The starting design is a nanobody modelled against a bacterial cupin type-2 domain-containing protein, which it holds with its CDR2 and CDR3 loops.

Target: MKEAKVSRKVFCTQLKGSQRFLRLLGDSNKVKGLKAGLVTLKPKESMGEHKTENKEEALIILKGSAMAYFGKNHKLKIPENSFVFIPPETLHNIKNCGSKILQYVYVTAQVVFSKSR

Starting nanobody: QVQLVESGGGLVQAGDSLRLSCAASGRTSDIIYMAWFRQAPGKEREFVAAILVPLDSTYYADSVRGRFTISKDNAKNTVNLRMNSLKSEDTAIYYCAAKTSFTDISSVIRGEKLYWGQGTQVTVSS

This is the structural model for those sequences.
Amino acid sequence: MKEAKVSRKVFCTQLKGSQRFLRLLGDSNKVKGLKAGLVTLKPKESMGEHKTENKEEALIILKGSAMAYFGKNHKLKIPENSFVFIPPETLHNIKNCGSKILQYVYVTAQVVFSKSR
Amino acid sequence: QVQLVESGGGLVQAGDSLRLSCAASGRTSDIIYMAWFRQAPGKEREFVAAILVPLDSTYYADSVRGRFTISKDNAKNTVNLRMNSLKSEDTAIYYCAAKTSFTDISSVIRGEKLYWGQGTQVTVSS
């Protein structure tokens, strides 16, 4: 372990403004692998298709509504004030198909699979 | 309003490893993707790898998958390309690139509306 520990205190950040991306957690040290950010998508924008890999992902929709795509054949409309869980190894894309700004928080955590040996 | 400076290029032997770095400055908080492209003599510039900054999701061209690794250091606003098992066909000028809008990865792969660095030469001799 070569990484110097950076102690983080309890903090609170109000989720204001329309910045395109604001990293909420995970910028300086990722000892536990938790990351979080605030995303703002204009109409027709998307986060981009990506895979959760070895992470679990949660989304919290703060404003507007999202269209979540899981590959080409499955989509789910997610209204404002929703919580979404996305398991590991899940290919997905979050798109703003509405006419208003979509704003959401994502939180990811690495999943550590350990087997008794 | 984003400036990119590559470093780490050089001359290496086939089979060696090499690490490229790209330092971003300016409005770095607007960066959504960081990417590497390369251009071999007489060829078109081609996509190598990208990272979706908010989620750390990575993308690779088939020719480098399994050999190259893209990573970022958010504290330093740098992106790195670790190149293992280098081959002579990896000889090229390597360019760092950045995208400042949310879009599907296909736009990045096509090189659309990217900010570009000046490039760094990688030469792999046999």

Residues are numbered sequentially along each chain, not by an antibody scheme. The binder's CDR2 lies against target F21, M47, H50 and Y106, with D56 forming a salt bridge to target K35. From CDR3, F102 rests against target R20, V39, L41, E45 and M47, while D104 hydrogen-bonds to target S46 and N93.

Every structure and effect described here is computed rather than measured. Each design is compared with the parent sequence, the best one up to that point, and mutations always refer to the binder.

T103, in CDR3, only grazes target S46, M47 and G48. Does T103I bind more tightly or more loosely than the parent sequence?

Prediction: More loosely. No reliable pose emerges. Isoleucine may be too bulky beside this target loop, but the contacts do not establish a cause.

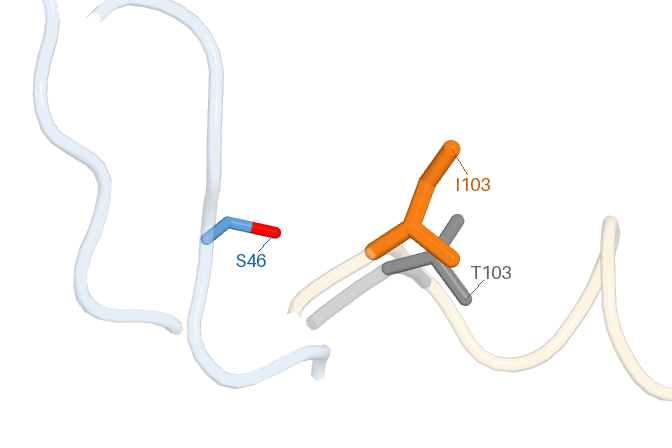
T103I near target S46, with the old side chain gray, the new one orange and target residues blue. Dashes in these pictures mark polar contacts in a single prediction; only those that persist from model to model count as bonds in the text.

P54, in CDR2, leans on target F21, and its backbone hydrogen-bonds to target Y106. Weaker or stronger: the binder with P54L?

Prediction: Weaker. The model cannot place it with confidence. Leucine is larger and lacks proline's backbone restraint, and either difference could disturb the loop.

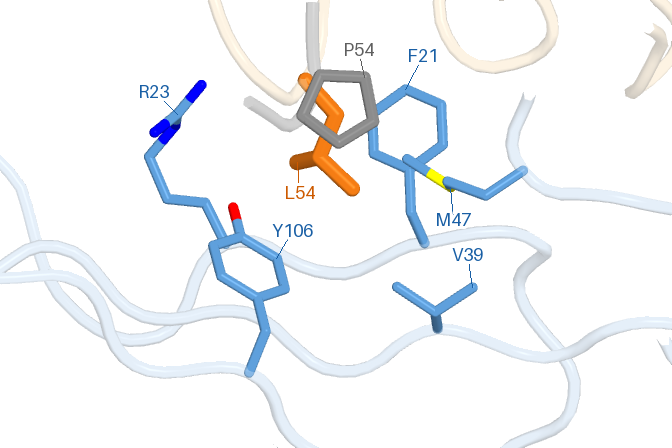
P54L among target F21, R23, M47 and Y106.

L52, in CDR2, rests against target M47. Could L52N cost the binder some of its grip?

Prediction: No, the grip tightens. N52 hydrogen-bonds to the backbone of target M47. Binder P54 gains a backbone bond to target R23, while binder L55 loses contact with target Y106. The amide probably helps by satisfying a backbone group that leucine cannot. L52N joins the parent sequence.

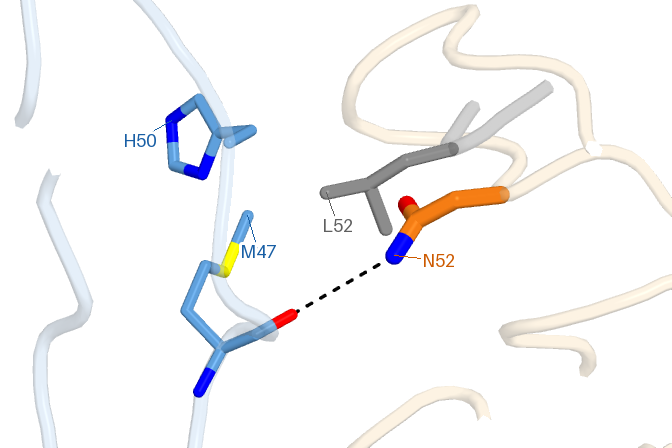
L52N beside target M47 and H50.

F102, in CDR3, touches target R20, V39, L41, E45 and M47. Can I order F102T without worrying about losing binding?

Prediction: No, binding likely drops sharply. No dependable pose remains. A small, polar threonine presumably cannot cover the largely hydrophobic patch beneath the phenyl ring.

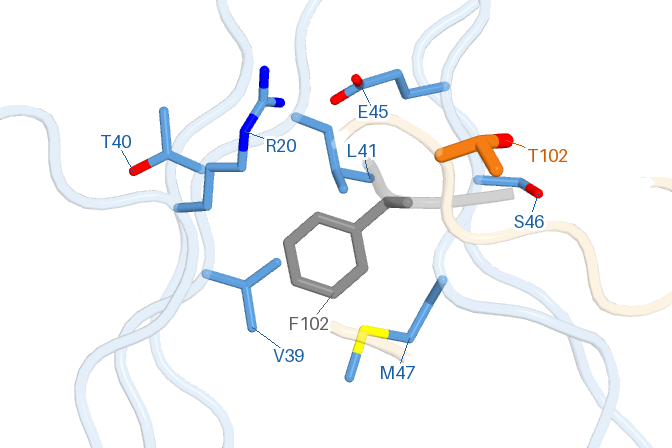
F102T overlaid on the parent's pose, near target R20, V39, L41, E45 and M47.

P54 now contacts target F21 and M47, with backbone bonds to target R23 and Y106. Should P54Y be avoided?

Prediction: Yes, binding falls steeply. The binder's placement becomes uncertain. Tyrosine could in principle stack against target F21, but there may be no room for its ring.

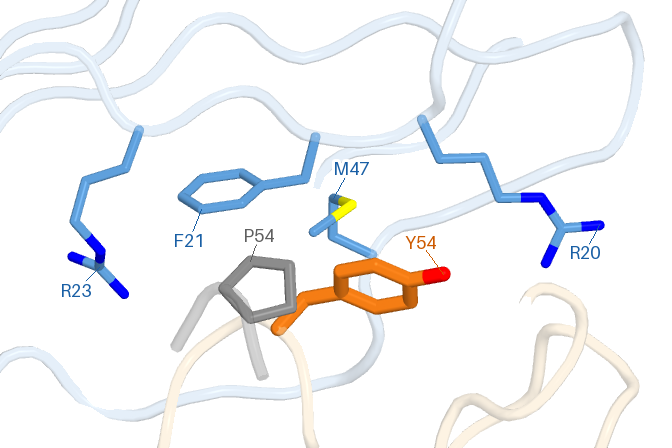
P54Y near target R20, F21, R23 and M47.

Is P54Q, which puts a flexible polar chain where proline meets target F21 and M47, a stronger or weaker binder than the parent sequence?

Prediction: Much weaker, again without a trustworthy pose. Aliphatic, aromatic and polar replacements all lose ground, suggesting that size or backbone shape matters more here than polarity.

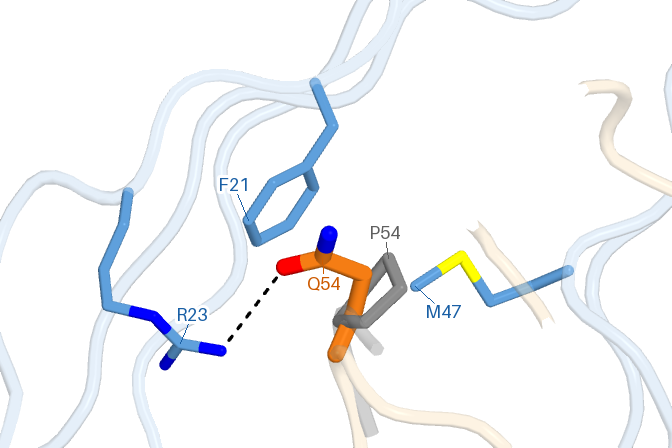
P54Q beside target F21, R23 and M47.

P54A leaves just a methyl group at that same contact with target F21 and M47. Does it bind more tightly or more loosely?

Prediction: More loosely. A54 keeps target F21 and the backbone bond to Y106 but loses M47 and R23, while binder Y33 gains a bond to the target M47 backbone. A small residue seems to preserve the pose without matching proline's fit.

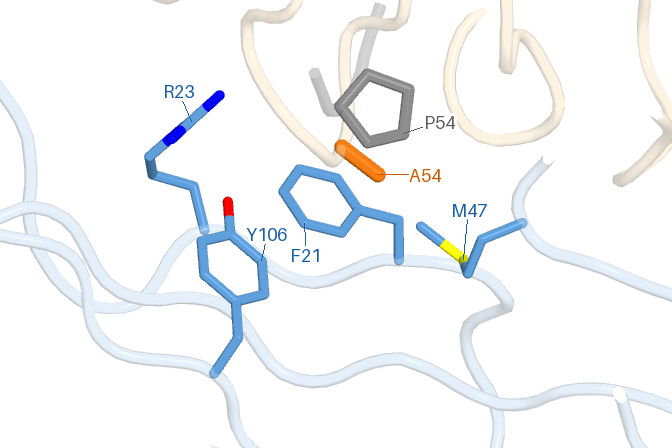
P54A among target F21, R23, M47 and Y106.

S57, in CDR2, just brushes target H50. Weaker or stronger: the binder with S57Y?

Prediction: Stronger. Y57 lies against target H50 and K51 and hydrogen-bonds to the K51 backbone. The ring probably covers loop surface beyond serine's reach. S57Y is carried forward.

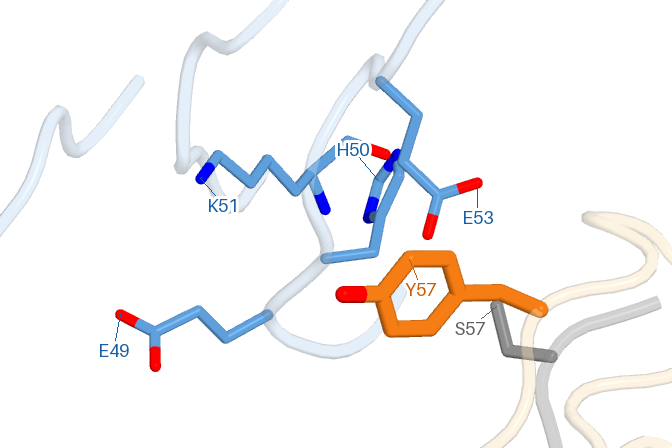
S57Y beside target E49, H50, K51 and E53.

Could Y57R, replacing the ring that now sits on target H50 and K51, cost some grip?

Prediction: Yes, the grip loosens. R57 forms a salt bridge with target E53 but gives up tyrosine's contacts. Binder N52 and Y59 lose their bonds to the target backbone, although D104 gains one. Binder D56 pairs with target R23 but also nears the like-charged target D27. An exposed ion pair apparently cannot repay these losses.

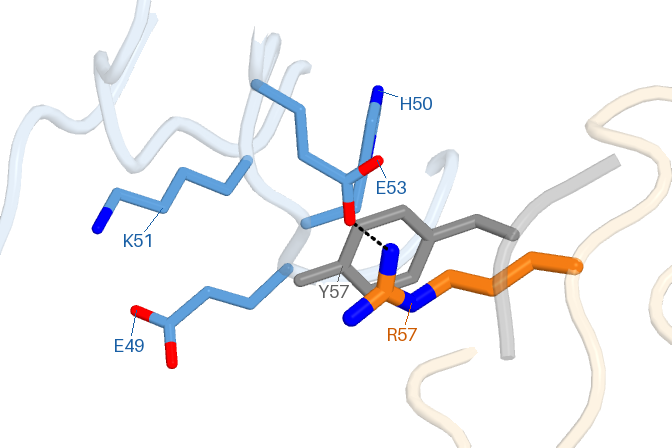
Y57R near target E49, H50, K51 and E53.

Y33, in CDR1, makes only glancing contact with target M47 and G48. Can I order Y33F without risking binding?

Prediction: No, binding likely drops. F33 still skims target M47. The missing hydroxyl may matter, but the contacts do not explain the loss.

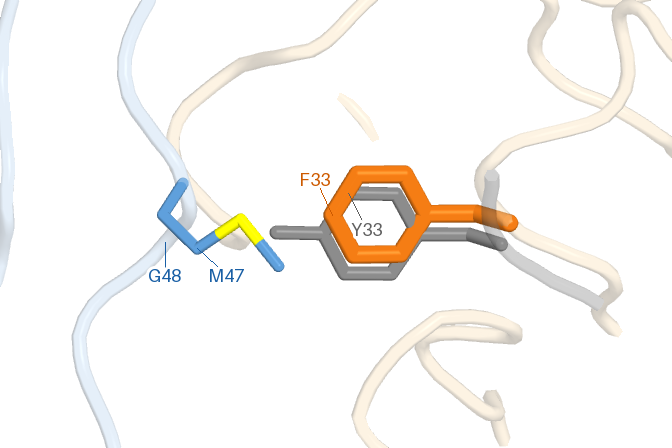
Y33F near target M47 and G48.

L55, in CDR2, contacts target M47 and H50, and T103 shares a backbone hydrogen bond with target S46. Should L55R together with T103V be avoided?

Prediction: No, the pair boosts binding. R55 keeps leucine's contacts, adds target Y106, hydrogen-bonds to target H50 and forms a salt bridge with target E57. V103 keeps the S46 bond, and binder F102 gains one too. Binder D56 pairs with target R23, while Y57 reaches target E53 but loses its bond to K51. Arginine plausibly suits a site with greasy walls and an acidic partner, though neither mutation is tested alone. Both enter the parent sequence.

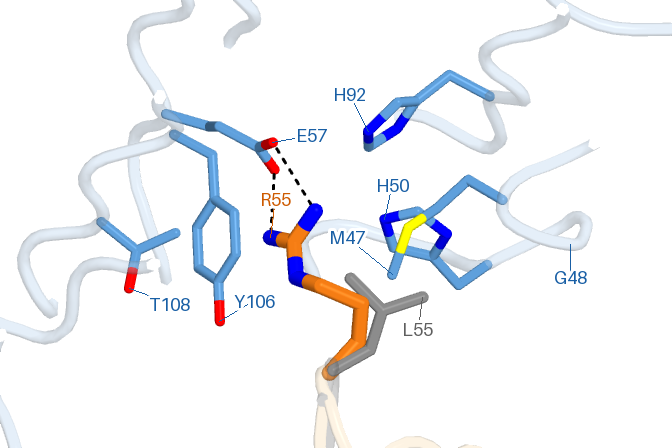
L55R among target M47, H50, E57, H92 and Y106.

Binder Y57 now spans target H50, K51 and E53. Is the reversion Y57S a stronger or weaker binder?

Prediction: Weaker. Serine touches only target H50, and binder D56 loses its bridge to target R23. This supports the idea that the ring's broad coverage is useful.

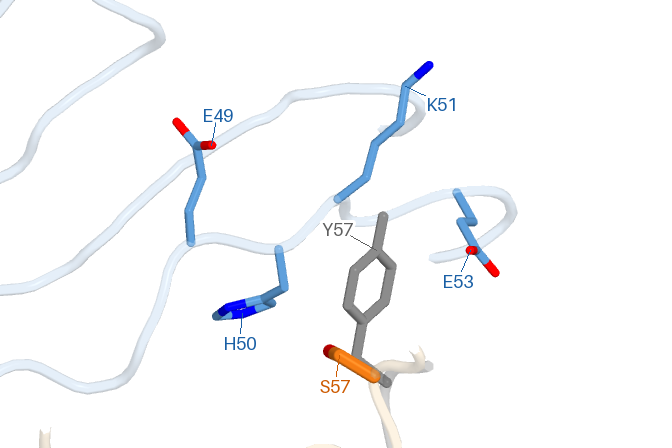
Y57S beside target E49, H50, K51 and E53.

Binder R55 engages target M47, H50, Y106 and E57, while binder Y57 covers target H50, K51 and E53. Does R55P with Y57R bind more tightly or more loosely?

Prediction: Far more loosely, with no credible pose. Proline cannot form arginine's salt bridge and may distort the loop. Y57R is unfavorable alone in an earlier parent, so both mutations may contribute.

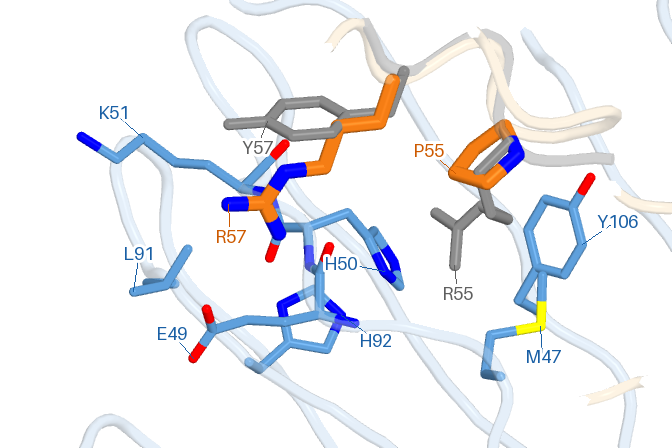
R55P and Y57R overlaid on the parent's pose, near target M47, H50, K51 and Y106.

Weaker or stronger: R55T alone, which shortens the side chain running past target M47, H50 and Y106 to E57?

Prediction: Much weaker. T55 touches only target H50. Binder D56 loses target R23, and binder F102 and V103 lose their backbone bonds to target S46. Arginine's length and charge may therefore help seat both loops.

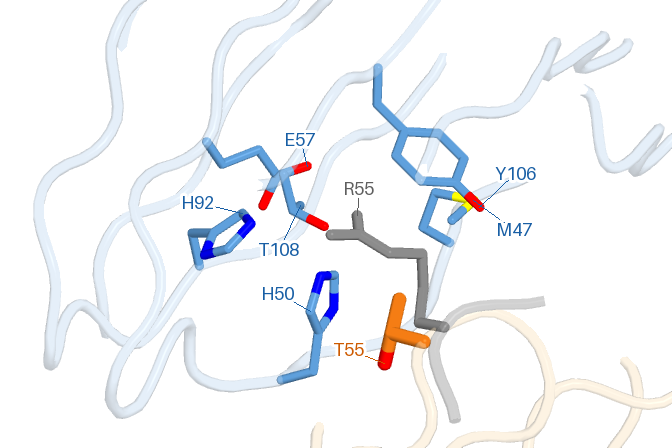
R55T among target M47, H50, E57 and Y106.

Binder Y57 lies on target H50, K51 and E53, and Y59, also in CDR2, hydrogen-bonds to the target E49 backbone. Could Y57I with Y59F cost some grip?

Prediction: Yes, a great deal. I57 reaches only target H50, F59 makes no lasting contact, and binder N52 loses its bond to target M47. Reduced coverage and the missing hydroxyl are both plausible causes, and this design cannot separate them.

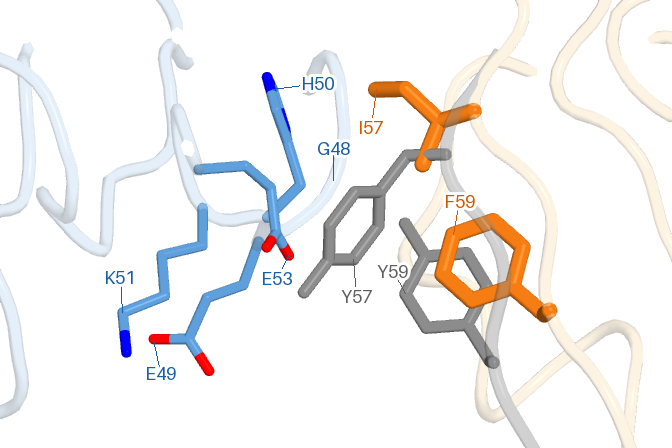
Y57I and Y59F near target E49, H50, K51 and E53.

T58, in CDR2, has no consistent contact with the target. Can I order T58S without losing binding?

Prediction: Yes, binding should hold about steady. S58 also stays clear of the target. The bridge from binder D56 to target R23 disappears, suggesting that it is not decisive. The parent sequence is unchanged.

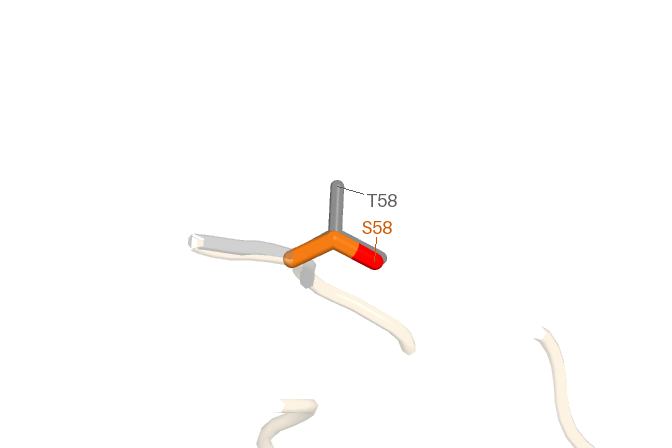
T58S, with no target residue close enough to draw.

The best design carries L52N, L55R, S57Y and T103V. It is predicted to bind far better than the start, with moderate confidence in the modelled interface.

Final nanobody: QVQLVESGGGLVQAGDSLRLSCAASGRTSDIIYMAWFRQAPGKEREFVAAINVPRDYTYYADSVRGRFTISKDNAKNTVNLRMNSLKSEDTAIYYCAAKTSFVDISSVIRGEKLYWGQGTQVTVSS

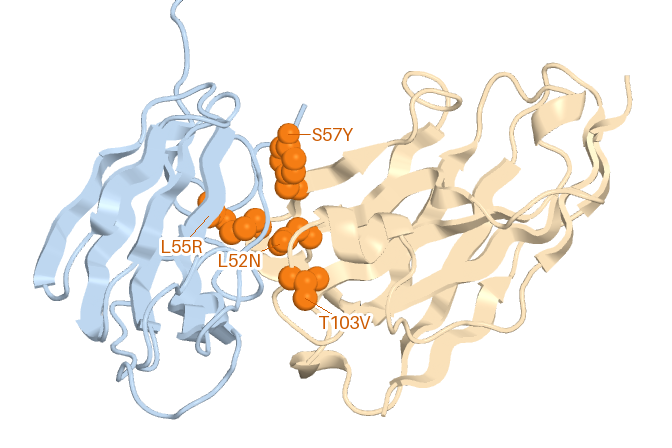
The final complex, with the target pale blue, the binder pale orange and the mutated side chains as orange spheres.

The predictions favor a binder that follows the target's loop from E45 to E53 with CDR2 and CDR3. In CDR2, they favor asparagine at 52 for the target M47 backbone, a compact proline at 54 against target F21, a long, positive arginine at 55 reaching target E57, and tyrosine at 57 across target H50 and K51. In CDR3, they favor phenylalanine at 102 over target V39, L41 and M47. Binder D56, Y59 and D104 supply further polar contacts, though none is tested alone, and valine at 103 is supported only alongside R55.

They argue against replacing binder P54, especially with anything larger, shrinking R55 or F102, trading Y57 for serine or arginine, putting isoleucine at 103, or removing the hydroxyl of Y33.